Designing a minibinder against an Azospirillum UPF0033 protein

The target is a UPF0033 domain-containing protein from Azospirillum.

Target sequence: MEKRTRTGYSHMSPMGFPLNQCGAGAVPARELDVKGLHCPLPILRTRALLNGMESGEELVVHATDPASVIDFKHFCNTTDNALLSHETRPDEVHHTVFVYRIRRGG

Starting binder: QNLIRADVTANIYDGDTRIGRATRTMPVDLDRPNEPVDYSRVPLKDGRYARIWAFRDDNGKVDALSRLYGPNQQ

Co-folded model of the target and the binder:
């Protein structure tokens, strides 16, 4: 495929309004707090919430179980849900919080 | 508590590779979706084992989930 012909706008305003109006109809990512929970609960709660979401919607999951890193990678690799990113943040209560961003498949 | 006993089948994975499948009769709490009551242990030929949890989902269906463990893991 040759170079992209798009300007980076999905549905460019017909009146040329500023780019900061892009995504004005976008649904914010949902949040799920599973800090303090252990296998299999973080996955079960995530799966349940994703099943109620629309395809393409995004979910941010906050977990503290170190096994969740492997578990969420596996979950997304074996379903239609995509693991878009994950990061680690410090936390005073739990020491470490793992944050996963997942896009609902299907 | 509204417990039933259900036959559940779970795939067992090593990473993303399915290495087995097992069926167990397990208690399921019909009043608490996505809340397993207990787990069942599935020994594997190579000395590893899996845990299987059974649960009721939000649609009222019974399902199962597994996790692989090495020898002597809890």
């Amino acid at each position: 495929m040759e170079k992209r012909t798009r300007t980076g706008y999905s549905h460019m305003s017909p009146m040329g309004f500023p780019l900061n109006q892009c995504g004005a109809g976008a649904v914010p990512a949902r949040e799920l707090d599973v800090k303090g929970l252990h296998c299999p609960l973080p996955i079960l709660r995530t799966r349940a919430l994703l099943n109620g979401m629309e395809s393409g919607e995004e979910l941010v999951v906050h977990a503290t179980d170190p096994a969740s890193v492997i578990d969420f990678k596996h979950f997304c690799n074996t379903t239609d849900n995509a693991l878009l990113s994950h990061e680690t943040r410090p936390d005073e209560v739990h020491h470490t919080v793992f944050v996963y961003r997942i896009r609902r498949g299907g | 508590q509204n417990l039933i006993r259900a036959d559940v089948t779970a795939n067992i994975y090593d990473g993303d590779t399915r290495i087995g499948r097992a069926t167990r009769t397990m208690p399921v709490d019909l009043d608490r979706p996505n809340e397993p009551v207990d787990y069942s242990r599935v020994p594997l030929k190579d000395g590893r084992y899996a845990r299987i949890w059974a649960f009721r989902d939000d649609n009222g269906k019974v399902d199962a989930l597994s996790r692989l463990y090495g020898p002597n893991q809890q």

All structures and binding effects here are computed predictions, and none has been tested at the bench.

Round 1. Problem: Is the R5D variant a weaker or stronger partner for the target than the starting binder? Solution: Neither, by prediction. Position 5 sits on the binder's first strand and has no lasting contact with the target as either arginine or aspartate. The binder settles into a shifted position with no clear benefit, so the starting design remains the current lead.

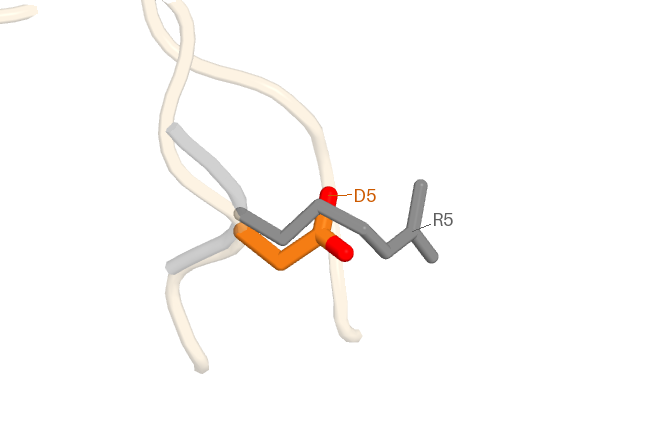
R5D, with the old side chain in gray and the new in orange; target residues, blue in these close-ups, are too distant to appear here. Here and below, any dashes link polar atoms that lie close in one sampled model; the text follows the consensus of the predictions, so the two can differ.

Round 2. Problem: True or false: compared with the current lead, D58Y changes binding very little? Solution: False; predicted binding deteriorates sharply. The binder's loop residue D58 only grazes target A48, yet with tyrosine there the binder cannot be placed reliably. So slight a contact hardly explains the loss, though the loop may need aspartate or lack room for a ring. The change is dropped.

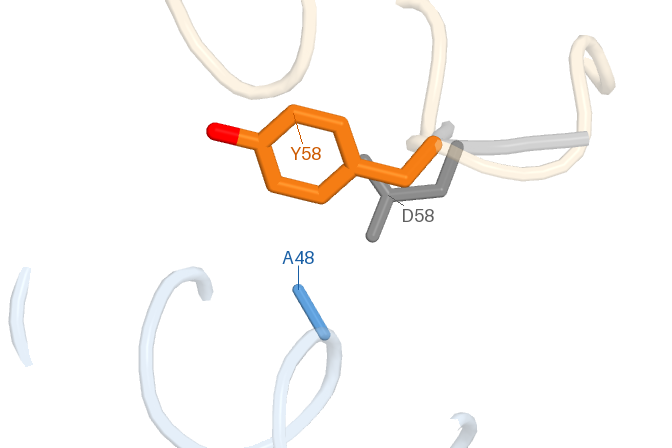
D58Y laid onto the earlier design's pose, with target A48.

Round 3. Problem: How does predicted affinity respond to L65A? Solution: It falls steeply. L65, on the binder's fifth strand, rests against target P40 and L44, and the alanine variant has no convincing binding mode. A lone methyl group is probably too short to cover this nonpolar patch. The current lead keeps its leucine.

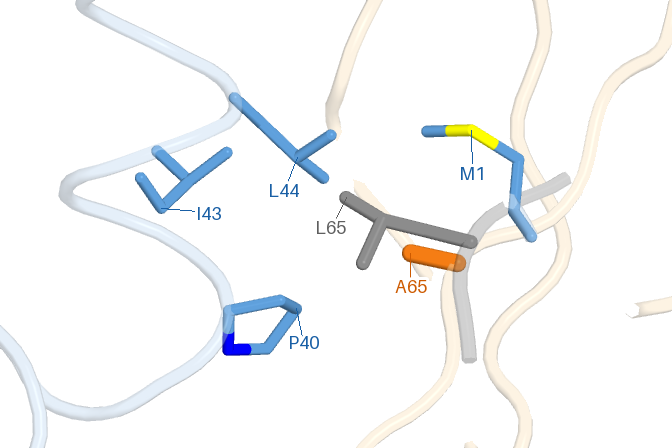
L65A with target P40, I43 and L44.

Round 4. Problem: What's R67V likely to do to binding? Solution: It is expected to diminish it greatly. R67, also on the binder's fifth strand, lies against target C39 and forms a salt bridge with target D71. Valine has neither the reach nor the positive charge for that job, which may be why the modeled complex becomes uncertain. R67 stays.

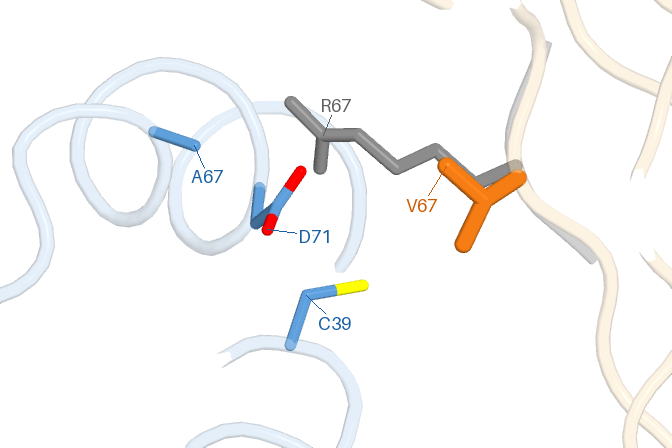
R67V overlaid on the earlier pose, with target C39, A67 and D71.

Round 5. Problem: What happens to binding in the W53Y/R67Y variant? Solution: It is predicted to go far down. W53, on the binder's fourth strand, covers target C39 and P40. Tyrosine offers a smaller ring there, and at position 67 it cannot replace the salt bridge to target D71. No dependable pose emerges, and the harm cannot be apportioned between the changes. Both are discarded.

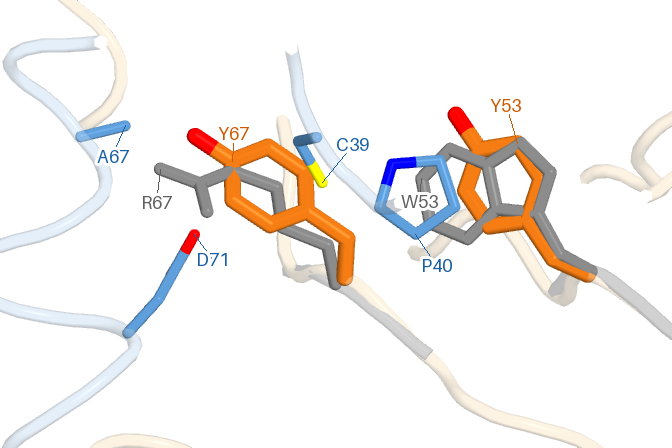
W53Y/R67Y laid onto the earlier pose, with target C39, P40, A67 and D71.

Round 6. Problem: Does the N34L/D63Y variant retain less affinity than the current lead? Solution: Yes, far less in the prediction. The binder's loop residue N34 only brushes target L41, L44 and A48, while D63, on its fifth strand, makes a salt bridge with target R47. The variant's placement is unresolved. Losing that charge pair is a plausible cause, though N34L may contribute, and neither change is kept.

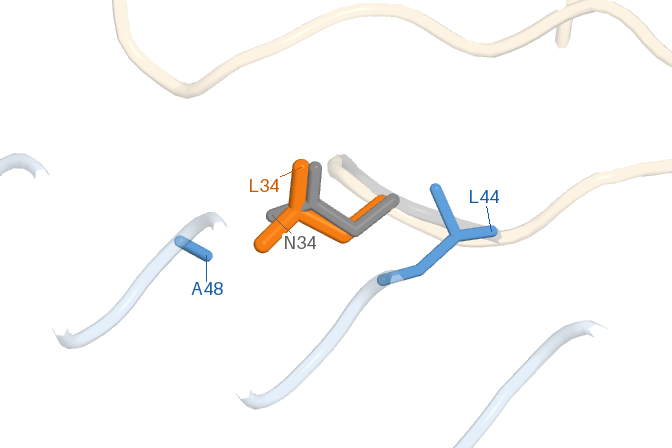
N34L superimposed on the earlier pose, with target L44 and A48.

Round 7. Problem: Is the E35S/F55L variant a weaker or stronger partner? Solution: Much weaker, as modeled. In the current lead, loop residue E35 pairs with the positive charge of target R45, and F55 on the fourth strand leans on target L44 and R47. Serine removes the charge and leucine the flat aromatic face. Either could explain why the variant finds no clear seat on the target, and both are set aside.

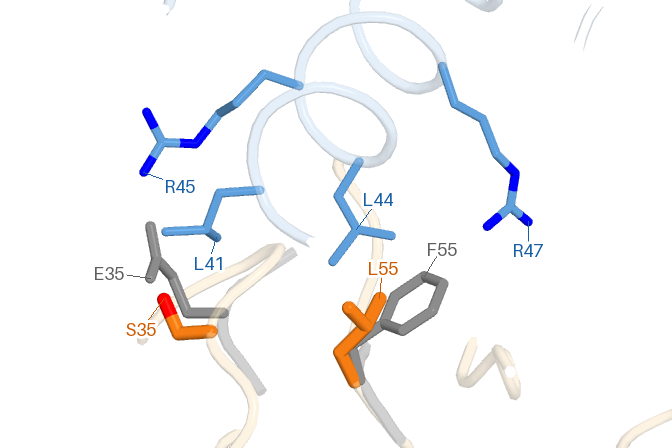
E35S/F55L laid onto the earlier pose, with target L41, L44, R45 and R47.

Round 8. Problem: True or false: R32D/K45P makes very little difference to binding? Solution: False; computed binding deteriorates. R32 and K45 sit in binder loops and do not consistently touch the target, so lost contacts cannot explain why the variant's pose is doubtful. The charge reversal or proline's rigid backbone might disturb the binder's own shape. The current lead stands.

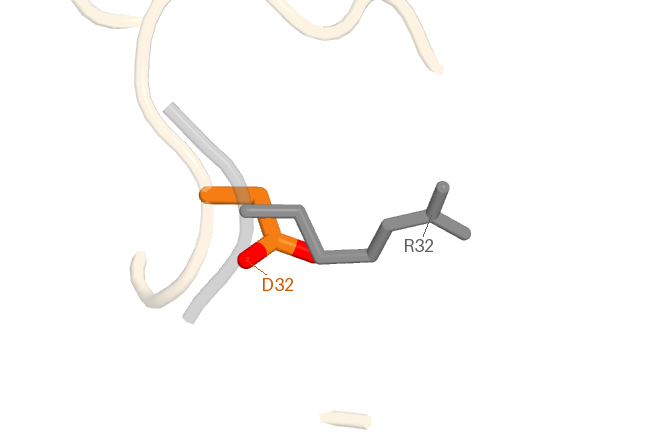
R32D, with no target residue near enough to draw.

Round 9. Problem: How does predicted affinity respond to R5D/G20L? Solution: It rises. Neither binder position engages the target before or after. Since R5D alone made little difference in round 1, the gain points to G20L, by itself or together with D5. Position 20 is on the second strand, and replacing a flexible glycine may steady the sheet. Both changes carry forward into a new lead.

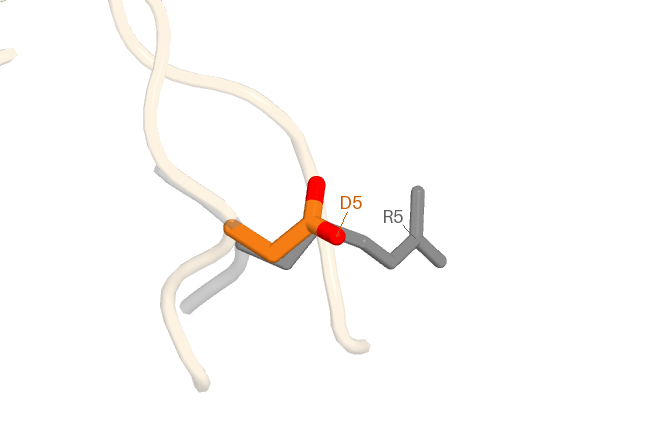
The R5D change, with no target residue close enough to show.

Round 10. Problem: What's L65I likely to do to binding? Solution: It is expected to enhance it. In the current lead, L65 touches target I43 and L44; isoleucine keeps both and also reaches target P40. The two side chains are the same size, so shape is the likely reason. Isoleucine branches closer to the backbone, which suits a strand and may fit this patch more snugly. I65 joins the lead.

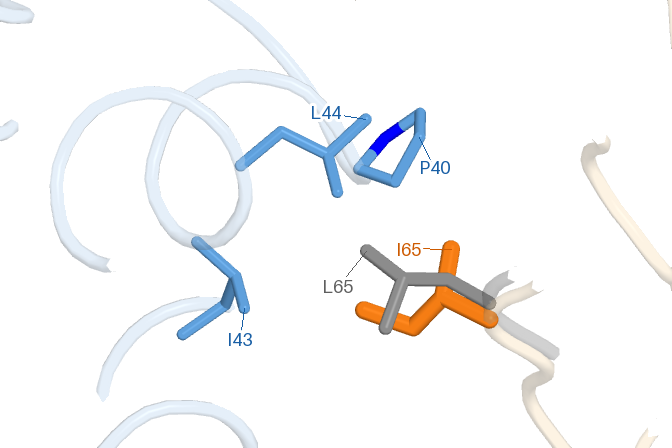
L65I with target P40, I43 and L44.

Round 11. Problem: What happens to binding in the S40A/K61R variant? Solution: It is predicted to stay about where it is. Binder positions 40, on the third strand, and 61, on the fifth, make no sustained target contact in either form. Both swaps are mild, one removing a hydroxyl and the other preserving a positive charge. Neither is adopted.

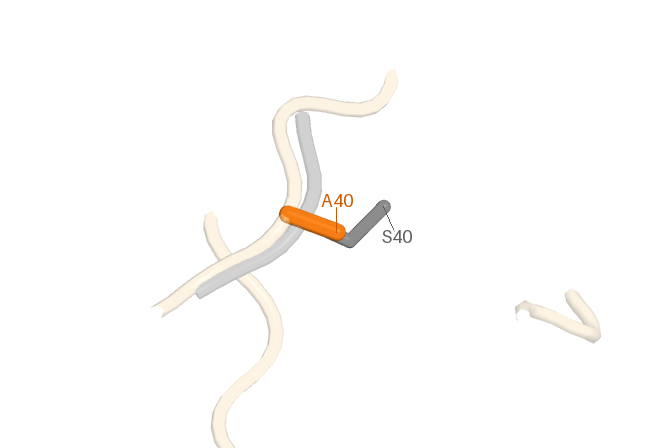
S40A, with no target residue within drawing distance.

Round 12. Problem: Does the K45A/K61R variant retain less affinity than the current lead? Solution: No, its predicted affinity is about the same. Both binder positions stay out of the interface. The tolerance of alanine at 45 suggests that the lysine is dispensable, and that round 8 suffered from the proline, from R32D or from both. The lead is unchanged.

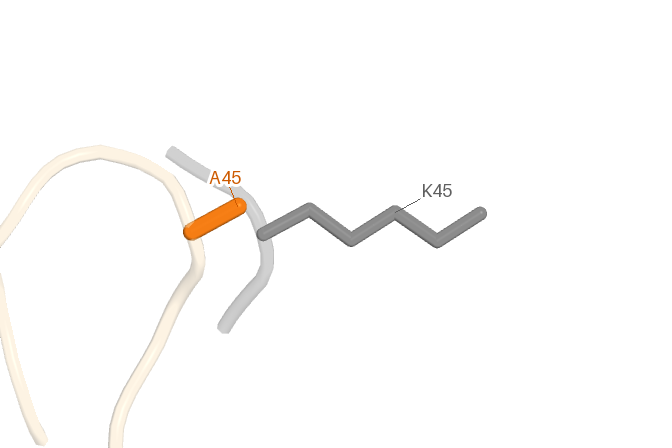
K45A, with no target residue close enough to appear.

Round 13. Problem: Is the Y13W/D63A variant a weaker or stronger partner? Solution: Far weaker, by prediction. On the binder's first strand, W13 lies against target H74 as Y13 did, but A63 only skims target R47, where D63 made a salt bridge. The binder also shifts. As in round 6, the missing charge pair is a suspect, although the bulkier tryptophan cannot be cleared. Both changes are rejected.

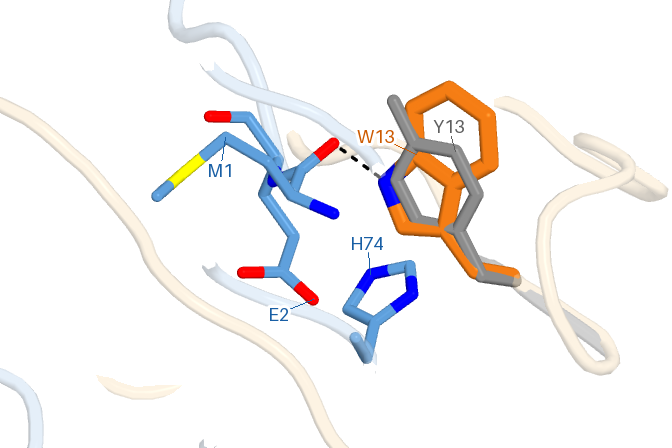
Y13W with the old binder laid onto the new pose, showing target M1, E2 and H74.

Round 14. Problem: True or false: Y13L/D57P leaves binding nearly unchanged? Solution: False; modeled binding deteriorates badly. Leucine removes the binder's aromatic ring beside target H74. D57 makes only glancing contact with target R47, but it belongs to the binder's fourth strand, where proline could break the sheet's hydrogen bonding. Either change might account for the lack of a trustworthy pose, and neither is kept.

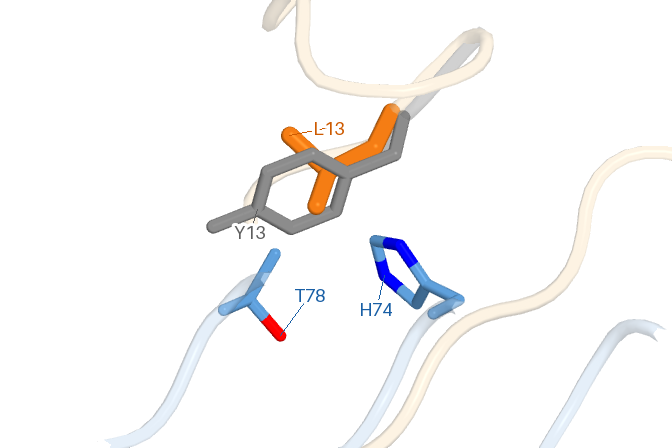
Y13L overlaid on the earlier pose, with target H74 and T78.

Round 15. Problem: How does predicted affinity respond to N11D/V37Y? Solution: It holds roughly steady. N11 on the binder's first strand and V37 in one of its loops have no regular partners on the target. Although the pose moves, neither the new charge nor the new ring finds one. The current lead carries on as it was.

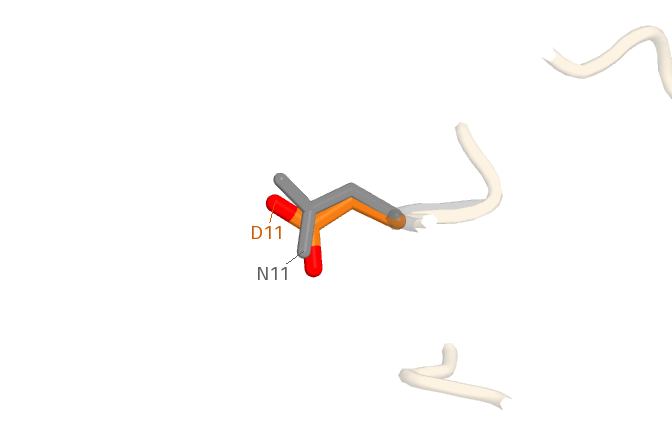
N11D, with no target residue near enough to include.

Round 16. Problem: What's S40A alone likely to do to binding? Solution: Next to nothing, according to the prediction. The binder sits differently, but neither serine nor alanine at its position 40 holds on to the target. This agrees with round 11 and suggests that the hydroxyl matters little. The lead keeps S40.

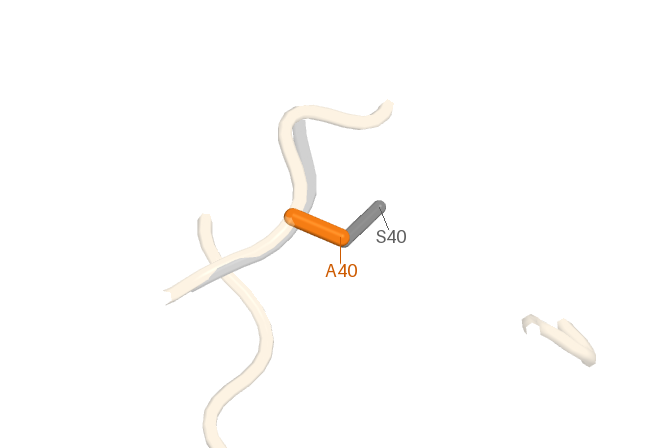
S40A, with no target residue close enough to draw.

Round 17. Problem: What happens to binding in the I65W/G70L variant? Solution: It is predicted to go up. Binder I65 touches target P40, I43 and L44. Tryptophan gives up L44, keeps P40 and I43, and extends to D71, H74 and F75 on another target helix. Binder loop position 70 stays off the target as glycine or leucine. The broad ring spanning two helices is an attractive explanation, though this round cannot separate it from G70L. Both changes enter the lead.

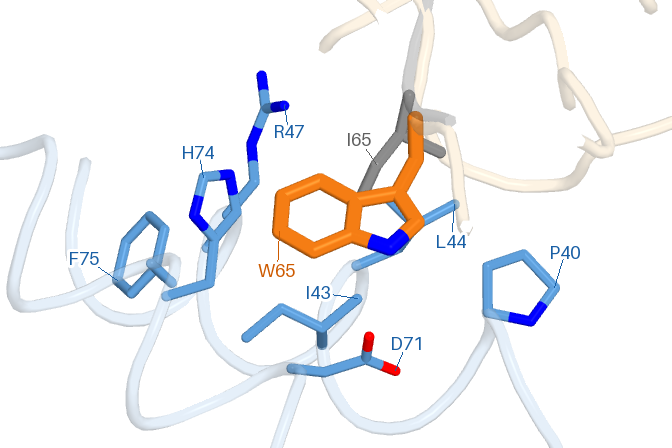
I65W among target P40, I43, L44, R47, D71, H74 and F75.

Round 18. Problem: Does the N34D/W65I variant retain less affinity than the current lead? Solution: Yes, its computed affinity is far lower. Binder I65 reaches only target P40 and I43, and binder D16 loses its hydrogen bond to target H74. New salt bridges join binder D34 to target R47 and binder R67 to target D65, but apparently do not compensate. This supports a role for W65, though replacing the lightly engaged N34 could also hurt. Both changes are dropped.

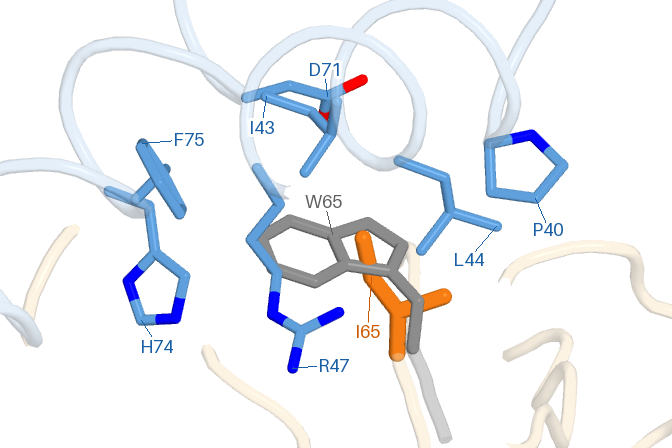
W65I among target P40, I43, L44, R47, D71, H74 and F75.

Round 19. Problem: Is the D16L variant a weaker or stronger partner? Solution: Much weaker, as modeled. The binder's loop residue D16 hydrogen-bonds to target H74 and N77 and nestles against the latter. Leucine's side chain cannot make those bonds and loses touch with the target, and the backbone hydrogen bond from binder G15 to H74 goes too. Binder P36 gains contact with target L41, and binder R67 a salt bridge with target D65, but the polar anchor seems to matter more. D16 stays.

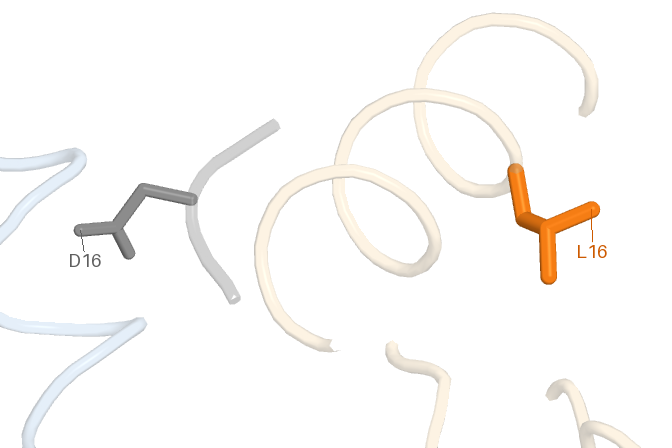
D16L with the old binder laid onto the new pose and no target residue near enough to show.

The best design overall comes from round 17 and carries R5D/G20L/L65W/G70L relative to the start. It is predicted to bind far better than the starting binder, and its interface is modeled with confidence.

Final binder: QNLIDADVTANIYDGDTRILRATRTMPVDLDRPNEPVDYSRVPLKDGRYARIWAFRDDNGKVDAWSRLYLPNQQ

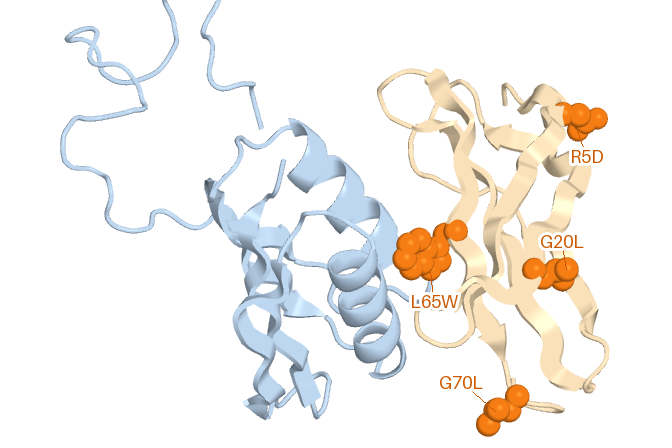
The whole final complex, with the target in pale blue, the binder in pale orange and the side chains that differ from the start as orange spheres.

So what does this target want from a binder? The predictions favor an aromatic center, with binder W53 over target C39 and P40, and binder F55 against target L44 and R47. Binder position 65 needs a substantial nonpolar side chain: alanine fares poorly, isoleucine improves on leucine, and the best design has a tryptophan stretching from target P40 and I43 to D71, H74 and F75. Binder Y13 and P36 add packing against target H74 and L44, respectively.

Around that center, the predictions favor matched polar groups: acidic side chains at binder positions 35 and 63 for target R45 and R47, arginine at 67 for target D71, and aspartate at 16 for target H74 and N77, supported by the binder's G15 backbone. The evidence is most direct for positions 16, 65 and 67, which were changed on their own. Away from the interface, leucines in place of binder G20 and G70 accompany predicted gains, possibly by steadying the fold.

The modeled results argue against shrinking the central side chains, trading polar anchors for hydrophobic residues, or putting tyrosine at binder position 58. New prolines also deserve caution, though each came paired with another change. Finally, an extra salt bridge is no guarantee of better predicted binding when existing packing or hydrogen bonds are lost along the way.